Editing an antibody against arginine decarboxylase

An arginine stands out at this site, carrying a positive charge at the end of a helix face that also displays an aspartate and a glutamate. Further back along the helix the surface turns greasy, and a charged loop lies alongside. The target is arginine decarboxylase from Enterobacteriaceae, possibly just one domain of it, and the binder is an antibody Fv.

Target sequence: MIESLIHSGEPLGLEAGSKAELMAVLAHAGMTRSVIVCNGYKDREYIRLALIGEKMGHKVYLVIEKMSEIAIVLDEAERLNVVPRLGVRARLASQGSG

Starting design: VH: EVQLVESGGGLVQPGGSLRLSCATSGYTFSDYNMHWMRQAPGKGLEWVAGILPDTGITSYADSVKGRFTISVDKSKNTLYLQMNSLRAEDTAVYYCARQDFLEDDGAPIGLVVWGQGTLVTVSS VL: DIQMTQSPSSLSASVGDRVTITCRASQDIYDVLNWYQQKPGKAPKLLIYYADNLESGVPSRFSGSGSGTDYTLTISSLQPEDFATYYCQQHLLKPWTFGAGTKVEIK

Here is the predicted structure of the unmutated complex.
Amino acid sequence: MIESLIHSGEPLGLEAGSKAELMAVLAHAGMTRSVIVCNGYKDREYIRLALIGEKMGHKVYLVIEKMSEIAIVLDEAERLNVVPRLGVRARLASQGSG
Amino acid sequence: EVQLVESGGGLVQPGGSLRLSCATSGYTFSDYNMHWMRQAPGKGLEWVAGILPDTGITSYADSVKGRFTISVDKSKNTLYLQMNSLRAEDTAVYYCARQDFLEDDGAPIGLVVWGQGTLVTVSS
Amino acid sequence: DIQMTQSPSSLSASVGDRVTITCRASQDIYDVLNWYQQKPGKAPKLLIYYADNLESGVPSRFSGSGSGTDYTLTISSLQPEDFATYYCQQHLLKPWTFGAGTKVEIK
Repeated sequence: MIESLIHSGEPLGLEAGSKAELMAVLAHAGMTRSVIVCNGYKDREYIRLALIGEKMGHKVYLVIEKMSEIAIVLDEAERLNVVPRLGVRARLASQGSG
Repeated sequence: EVQLVESGGGLVQPGGSLRLSCATSGYTFSDYNMHWMRQAPGKGLEWVAGILPDTGITSYADSVKGRFTISVDKSKNTLYLQMNSLRAEDTAVYYCARQDFLEDDGAPIGLVVWGQGTLVTVSS
Repeated sequence: DIQMTQSPSSLSASVGDRVTITCRASQDIYDVLNWYQQKPGKAPKLLIYYADNLESGVPSRFSGSGSGTDYTLTISSLQPEDFATYYCQQHLLKPWTFGAGTKVEIK
């Protein structure tokens, strides 16, 4: 199940632009369910960490920067048995699921 | 050098069983996704099954679910396909193949390394 | 399941000809598409990944294009070693599916 990144009325959570930032965000959030938005070009290790965050109970949105990231997300999501949340950069208030 | 060598093909009657092996060498076995494909004589390619060796998670084509089992023995770097309840339509050359990843971002790409194939014939 | 419709099923061409082969997916596959070449008695060989990237060692006369549901393999100037069967394949969602193949024959 893929969910849209943009959701009117839902407060934005924490943001990461790299694997290192995501590690810090996850350490800060701990087990407290959080909304985490992952930006920046992503390699497999960054995507894997994001999906581990989803498995921990966070809502982790992966903002797609290039098409190869989609293939990585699906491969790693299968590996971790989680449902990924993919987002695209879209215009607010006029955008549905992307 | 990466090598994949299939074995275990042969002639078998309908309803019979056969186990295919794919011996691998030249790489770290658990780092790659592994797959079985087949090709009936004179026909196209068909994906049969896949496995993630690090987790053991498997997947199957509908035509083989419940009859075929993909597995690995990490200590022997070997991929297997156990084929039960064989049917005439299972007659094919069976290939094992390794799915590679791009160096820069780790994106999965196509099936780059293939074995030579092993023929399975299911005939009365 | 994602169906891959490949056309033509066969074609005859001469050395030097420009050859195009098309592949249509039943839904968007986001460029997660491979092209393979197969010669008789041999395993398939990967030519193109992610719709338009040449695999290492593949001659530059091969190119891929397309997006969404419609993809094309082009051989700009057919060589004797290019007479083979070509397959497209999506690997976005399992079960992975191949086109039925396009046999390129000498005219």

The structures here are computed, and so is every verdict on binding; nothing is measured. H: and L: mark the binder's heavy and light chains, and residues without a prefix belong to the target. Numbering runs sequentially along each chain and follows no antibody scheme. Each variant is built on the baseline, the best design so far, and its edits are kept only if it beats that baseline.

Variant 1. The edits are H:threonine 55 to tryptophan and H:glycine 106 to aspartate. The threonine, in CDR-H2, grazes Arg79, and the glycine, in CDR-H3, hydrogen-bonds to Arg44 through its backbone. Is my colleague right to expect poorer binding? Result: Yes, according to the prediction. The variant has no reliable placement on the target. Either the bulky ring or the loss of glycine's flexibility could be responsible.

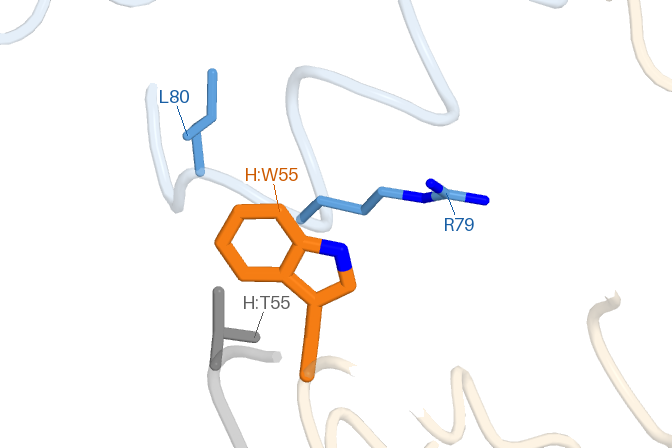
H:threonine 55 to tryptophan near Arg79 and Leu80, with the old side chain gray, the new one orange and target residues blue. Only one of the repeated predictions is pictured each time, with dashes for its possible hydrogen bonds; the text goes by what most predictions agree on, which may be fewer bonds.

Variant 2. H:Phe101, in CDR-H3, rests against Arg44, and L:Lys94, in CDR-L3, forms a salt bridge with Glu78. With H:phenylalanine 101 to isoleucine and L:lysine 94 to glutamine, would the complex be more or less stable? Result: Less stable, as modelled, with no dependable binding mode. The pair removes both a ring that suits arginine's flat end and a charge that suits glutamate, and either loss may matter.

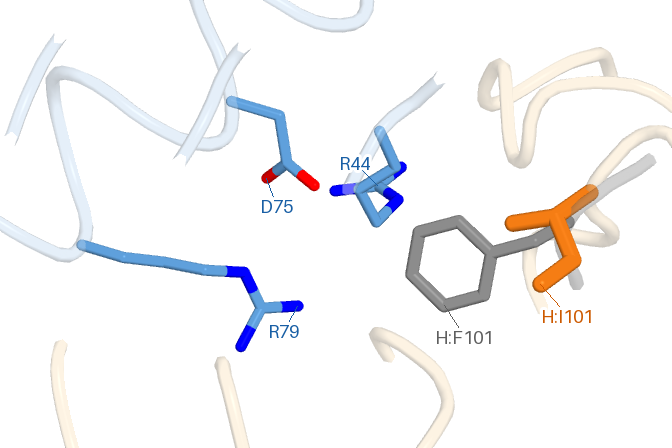
H:phenylalanine 101 to isoleucine, with Arg44, Asp75 and Arg79.

Variant 3. Take H:threonine 55 to aspartate, at the fringe of Arg79, with L:tyrosine 30 to arginine, where the CDR-L1 ring lies on Met67 and Ile70. Is the effect on affinity positive, negative or null? Result: Predicted to be negative, and the binder's position becomes uncertain. An acid near Arg79 sounds attractive, but any benefit may be outweighed by putting a charge on a hydrophobic patch.

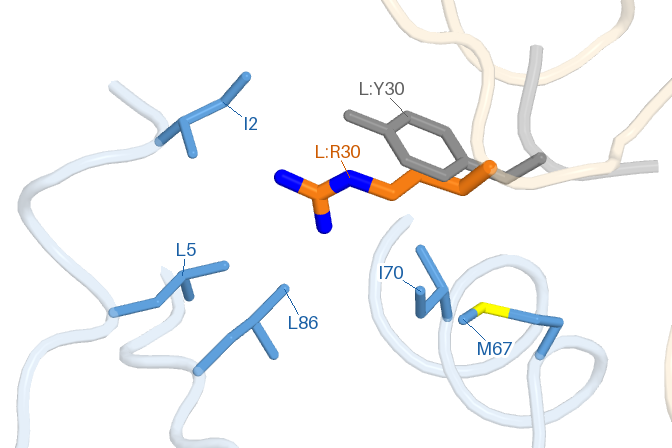
L:tyrosine 30 to arginine, with Ile2, Leu5, Met67, Ile70 and Leu86.

Variant 4. H:Ser59, in CDR-H2, has no lasting target contact, and L:Leu93, in CDR-L3, only brushes Leu74. After H:serine 59 to methionine and L:leucine 93 to alanine, does the binder hold on more or less avidly? Result: Less avidly, the prediction suggests, and no convincing complex emerges. Such slight starting contacts do not explain the loss.

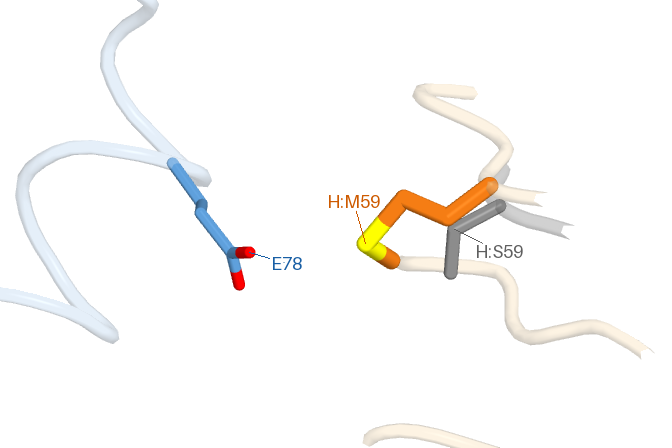
H:serine 59 to methionine, beside Glu78.

Variant 5. The only edit is L:tyrosine 30 to glycine, which removes the ring covering Met67 and Ile70. How would you describe its impact on binding? Result: Negative, most likely, since the model rates it lower and cannot place it with assurance. This isolates the position: the tyrosine probably helps by burying the greasy patch, though glycine may also loosen the loop.

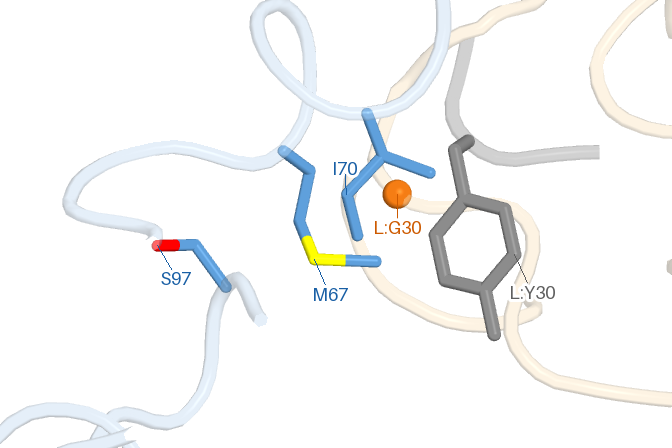
L:tyrosine 30 to glycine, with Met67, Ile70 and Ser97.

Variant 6. H:Asn33, in CDR-H1, hydrogen-bonds to Asp75 and Arg79, while H:Leu52, in CDR-H2, leans on Glu78 and Arg79. My colleague thinks H:asparagine 33 to arginine with H:leucine 52 to threonine weakens binding; do you agree? Result: Predicted binding is comparable, so the baseline stays. H:Arg33 makes a salt bridge and a backbone hydrogen bond with Asp75, but comes close to the like charges of Arg44 and Arg79. H:Thr52 hardly reaches Arg79, and H:Ile57 loses touch with it. Gains and losses plausibly cancel.

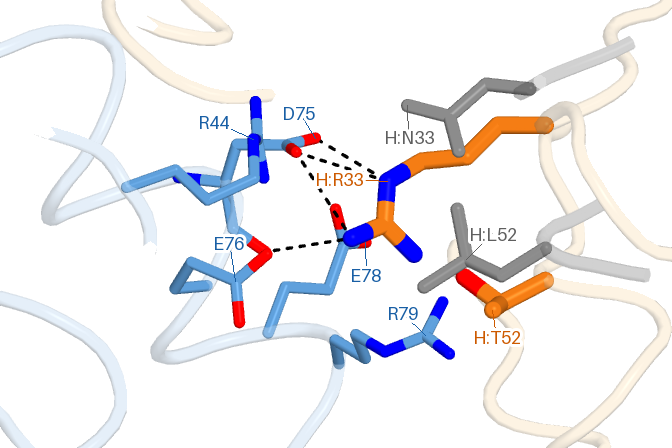
H:asparagine 33 to arginine and H:leucine 52 to threonine, with Arg44, Asp75, Glu78 and Arg79.

Variant 7. H:serine 59 to glutamate changes a residue with no steady partner, and L:tyrosine 30 to phenylalanine takes the hydroxyl off the ring over Met67 and Ile70. Would the complex be more or less stable? Result: Computed to be less stable, without a trustworthy arrangement. The new acid may repel nearby Glu78, or the hydroxyl may matter; the pair cannot tell us which.

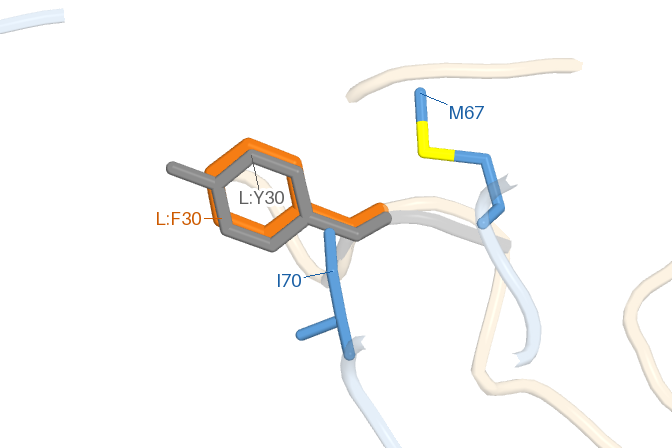
L:tyrosine 30 to phenylalanine, laid onto the earlier design's pose, with Met67 and Ile70.

Variant 8. L:Val32, in CDR-L1, touches Ala71, and L:Leu92, in CDR-L3, touches Leu74. Is the effect of L:valine 32 to methionine with L:leucine 92 to lysine positive, negative or null? Result: Negative for predicted affinity, with the docking left in doubt. Lysine seems a poor partner for Leu74, although methionine could also fit badly.

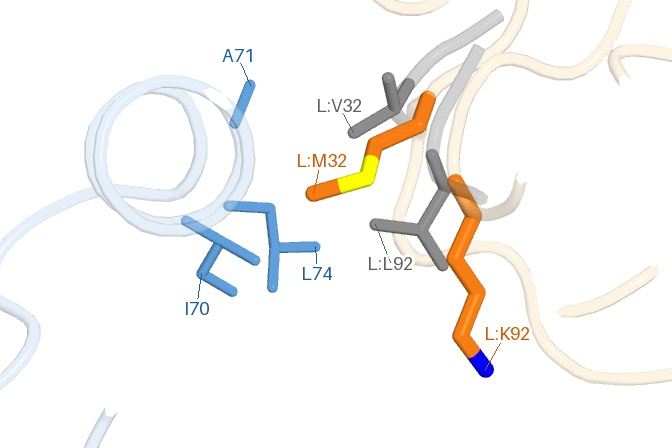
L:valine 32 to methionine and L:leucine 92 to lysine, laid onto the earlier pose, with Ile70, Ala71 and Leu74.

Variant 9. H:glycine 106 to arginine alters the residue whose backbone bonds to Arg44, and L:tyrosine 50 to leucine replaces the CDR-L2 ring on Ser68 and Ala71. Is binding more or less avid? Result: Less avid, it seems from the model, which finds no settled fit. Arginine might crowd and repel Arg44, and leucine lacks a flat face to lay against small helix residues.

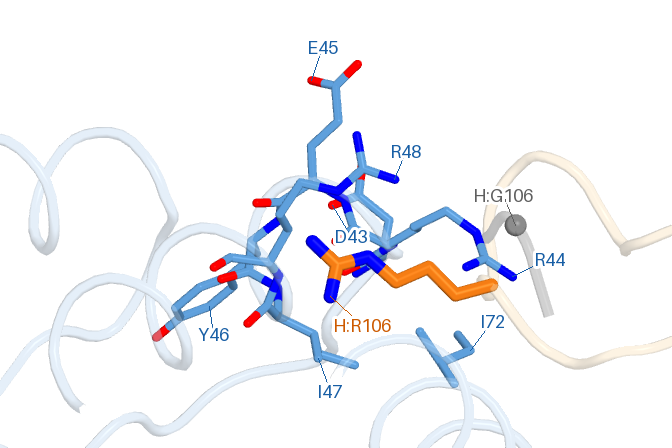
H:glycine 106 to arginine, laid onto the earlier pose, with Asp43, Arg44, Glu45 and Ile72 among its neighbours.

Variant 10. Now H:glycine 106 to arginine, at the backbone link to Arg44, joins L:tyrosine 30 to arginine, over Met67 and Ile70. How would you describe the impact? Result: Most likely negative, as computed, and again the placement is unreliable. Each edit has already appeared in a lower-ranked pair, but neither is tested alone, so the blame stays unassigned.

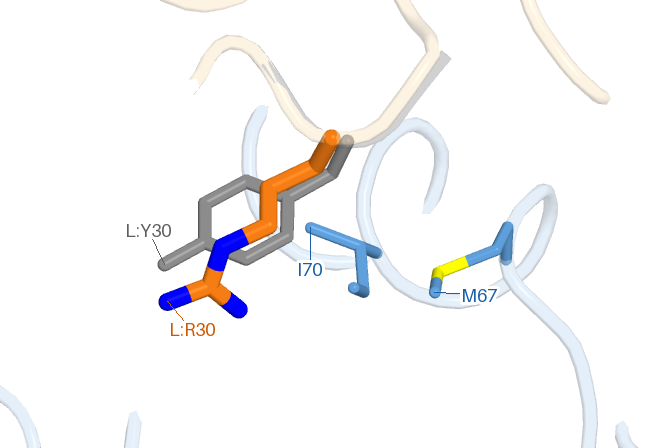
L:tyrosine 30 to arginine, laid onto the earlier pose, with Met67 and Ile70.

Variant 11. Consider H:glycine 106 to leucine, at the same Arg44 link, with L:aspartate 31 to asparagine, in CDR-L1 and just within reach of Met67. Is my colleague right that this binds more poorly? Result: Yes, in the prediction, which yields no credible complex. Acidic, basic and greasy replacements for H:Gly106 all accompany losses. This hints that the turn needs glycine, though a second edit is always present.

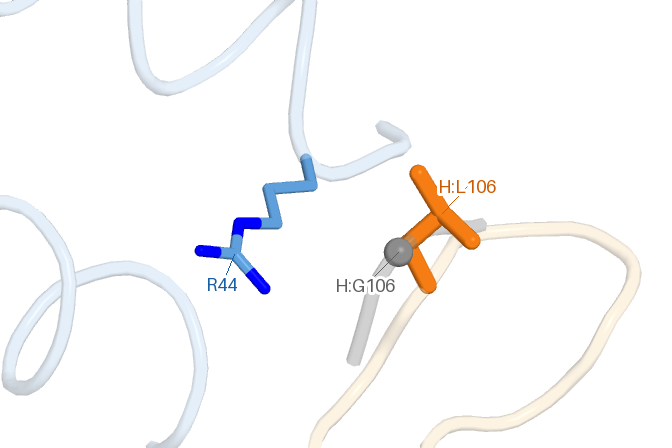
H:glycine 106 to leucine, beside Arg44.

Variant 12. H:asparagine 33 to lysine, on its own, replaces the amide that hydrogen-bonds to Asp75 and Arg79. Would the complex be more or less stable? Result: More stable, by prediction, and this becomes the baseline. H:Lys33 forms salt bridges with Asp75 and Glu78 and bonds to the Asp75 backbone. H:Gln99 gains a hydrogen bond to Asp75, while H:Ile57 leaves Glu78. Lysine's compact tip probably reaches the acids with less repulsion from the target's arginines than H:Arg33 meets, although that earlier variant also changes H:Leu52.

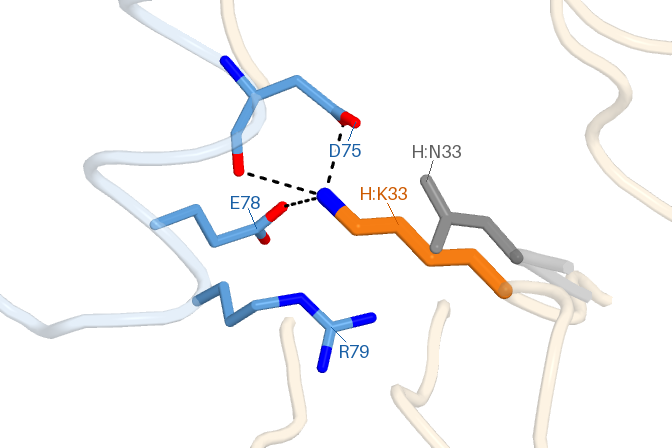
H:asparagine 33 to lysine, with Asp75, Glu78 and Arg79.

Variant 13. In this baseline H:Leu52 rests on Arg79 and L:Tyr50 on Ala71. Is the effect of H:leucine 52 to phenylalanine with L:tyrosine 50 to phenylalanine positive, negative or null? Result: Positive for predicted affinity, and both edits carry forward. H:Phe52 spreads across Asp75, Glu78 and Arg79, and L:Phe50 covers Ser68 and Ala71. H:Ile57 shifts from Arg79 to Glu78, while the hydrogen bonds from H:Lys33 and H:Gln99 to Asp75 lapse. Broader coverage of the helix is a plausible cause, but neither ring can claim the credit alone.

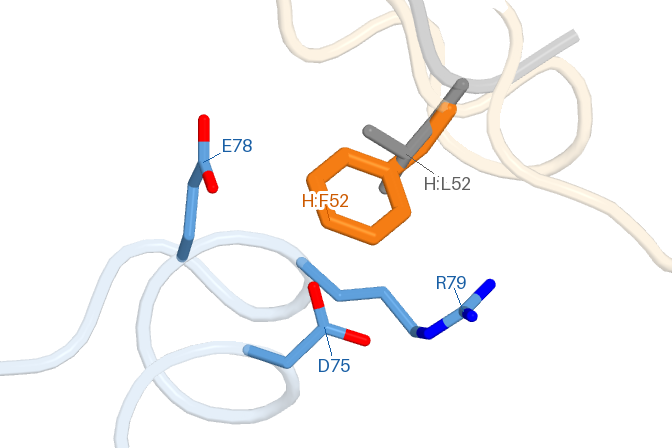
H:leucine 52 to phenylalanine, with Asp75, Glu78 and Arg79.

Variant 14. H:Lys33 now pairs with Glu78. After H:lysine 33 to histidine, is binding more or less avid? Result: Less avid, as modelled, so lysine stays. Histidine only skims Asp75 and Arg79, and H:Phe52 loses its contact with Asp75. Being shorter and mostly uncharged, histidine probably cannot stand in for the salt bridge.

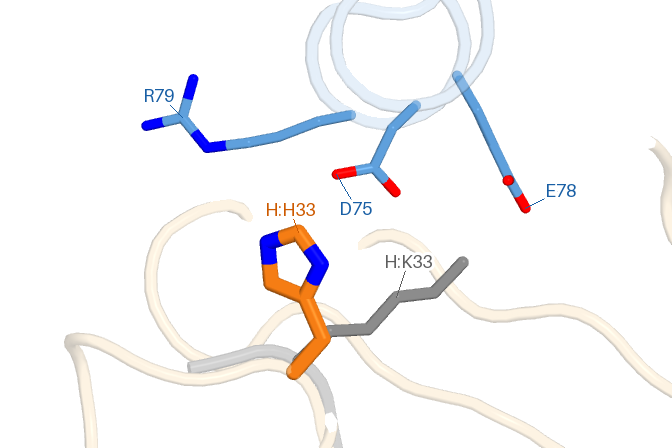
H:lysine 33 to histidine, with Asp75, Glu78 and Arg79.

Variant 15. H:Ile57, in CDR-H2, lies against Glu78, and L:Val32 against Ala71. How would you describe the impact of H:isoleucine 57 to arginine with L:valine 32 to glutamine? Result: Positive, most likely, and this predicted gain sets a new baseline. H:Arg57 lies along Glu78 and reaches Asn81, with no salt bridge seen. L:Gln32 touches Ile70 and hydrogen-bonds to the Met67 backbone, which the methionine side chain tried earlier cannot do. Elsewhere H:Asp105 meets Ile72, H:Pro108 meets Asp75 and L:Asp31 meets Met67, while contacts fade between H:Phe101 and Arg44, L:Tyr30 and Met67, and L:Leu92 and Leu74. Longer polar side chains seem to suit these edges, though their separate shares are unknown.

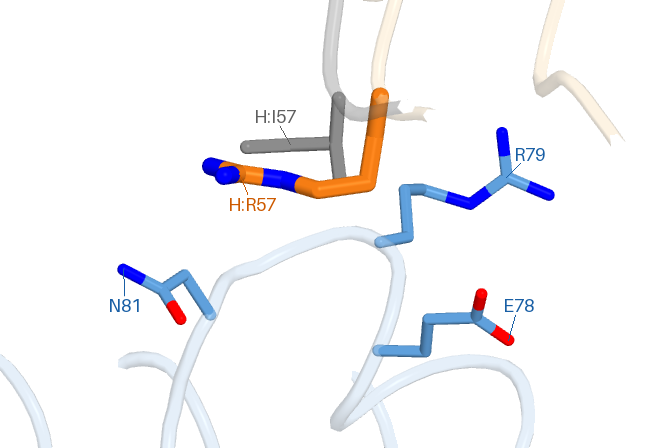
H:isoleucine 57 to arginine, with Glu78, Arg79 and Asn81.

Variant 16. H:Pro108, in CDR-H3, nestles against Ala71, Ile72 and Asp75. Is my colleague right that H:proline 108 to arginine binds more poorly? Result: Yes, far more poorly in the prediction, with no secure placement. Despite the nearby acid, this spot probably needs a compact residue, and proline may also hold the loop in shape.

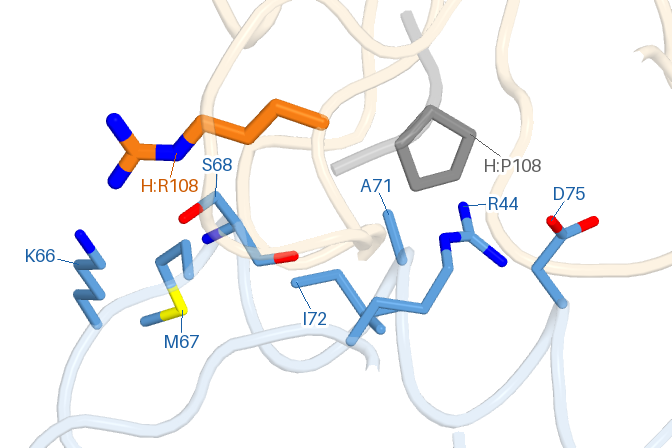
H:proline 108 to arginine, laid onto the earlier pose, with Arg44, Ala71, Ile72 and Asp75 among its neighbours.

Variant 17. H:Ala107, in CDR-H3, contacts Ile72, and L:Leu92 now only grazes Ile70 and Leu74. With H:alanine 107 to serine and L:leucine 92 to threonine, would the complex be more or less stable? Result: Far less stable, as computed. Serine still meets Ile72 and threonine brushes Leu74, but the binder shifts. H:Arg57 loses Glu78, H:Asp105 loses Ile72, and H:Gly106 loses its bond to Arg44. Hydroxyls beside greasy residues may unsettle the fit, though the local contacts scarcely explain so large a fall.

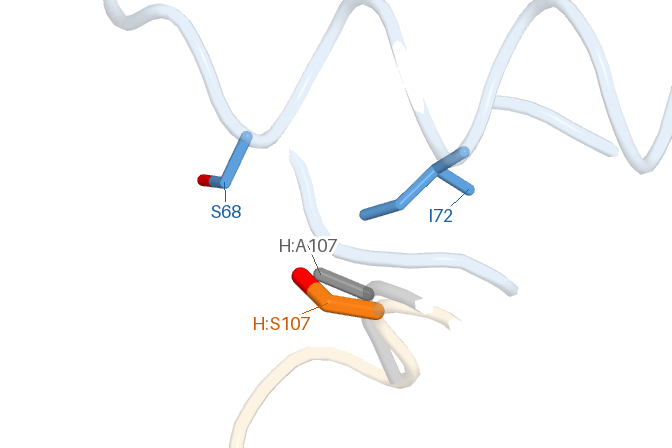
H:alanine 107 to serine, with Ser68 and Ile72.

Variant 18. H:Asp54, in CDR-H2, forms a salt bridge with Arg79, and L:Phe50 covers Ser68 and Ala71. Is the effect of H:aspartate 54 to glutamine with L:phenylalanine 50 to glutamine positive, negative or null? Result: Strongly negative for predicted affinity, leaving no believable binding mode. A charge pair and an aromatic contact go together, and either could account for the drop.

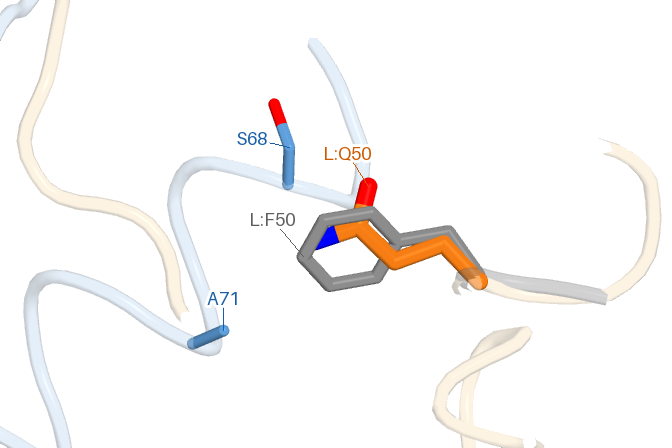
L:phenylalanine 50 to glutamine, laid onto the earlier pose, with Ser68 and Ala71.

The best design is variant 15, carrying H:Lys33, H:Phe52, H:Arg57, L:Gln32 and L:Phe50. It is predicted to bind far better than the start, with moderate confidence in its interface.

Final design: VH: EVQLVESGGGLVQPGGSLRLSCATSGYTFSDYKMHWMRQAPGKGLEWVAGIFPDTGRTSYADSVKGRFTISVDKSKNTLYLQMNSLRAEDTAVYYCARQDFLEDDGAPIGLVVWGQGTLVTVSS VL: DIQMTQSPSSLSASVGDRVTITCRASQDIYDQLNWYQQKPGKAPKLLIYFADNLESGVPSRFSGSGSGTDYTLTISSLQPEDFATYYCQQHLLKPWTFGAGTKVEIK

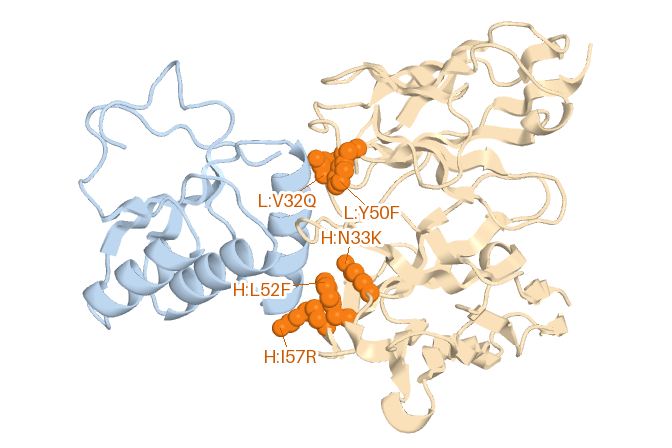
The whole final complex, with the target pale blue, the binder pale orange and side chains that differ from the start as orange spheres.

What, then, does this target want? At the charged end of the helix, the predictions favor lysine at H:33 for Asp75 and Glu78, the clearest single gain. The favored design also has L:Lys94 pairing with Glu78, H:Asp54 pairing with Arg79, a broad ring at H:52 and a long polar side chain at H:57.

In CDR-H3, they favor keeping H:Gly106, H:Ala107 and H:Pro108 compact against Arg44, Ala71 and Ile72, next to H:Asp105, which pairs with Lys66 and bonds to the Arg44 backbone. On the light chain, they favor rings at L:30 and L:50 over Ile70, Ser68 and Ala71, with an amide at L:32 reaching the Met67 backbone.

They disfavor histidine at H:33, arginine at H:108 and stripping the side chain from L:30. Less certainly, since the evidence comes from paired edits, they argue against any side chain at H:106, against neutralizing the salt bridges, and against charges or hydroxyls at H:107 or L:92, where the target is greasy.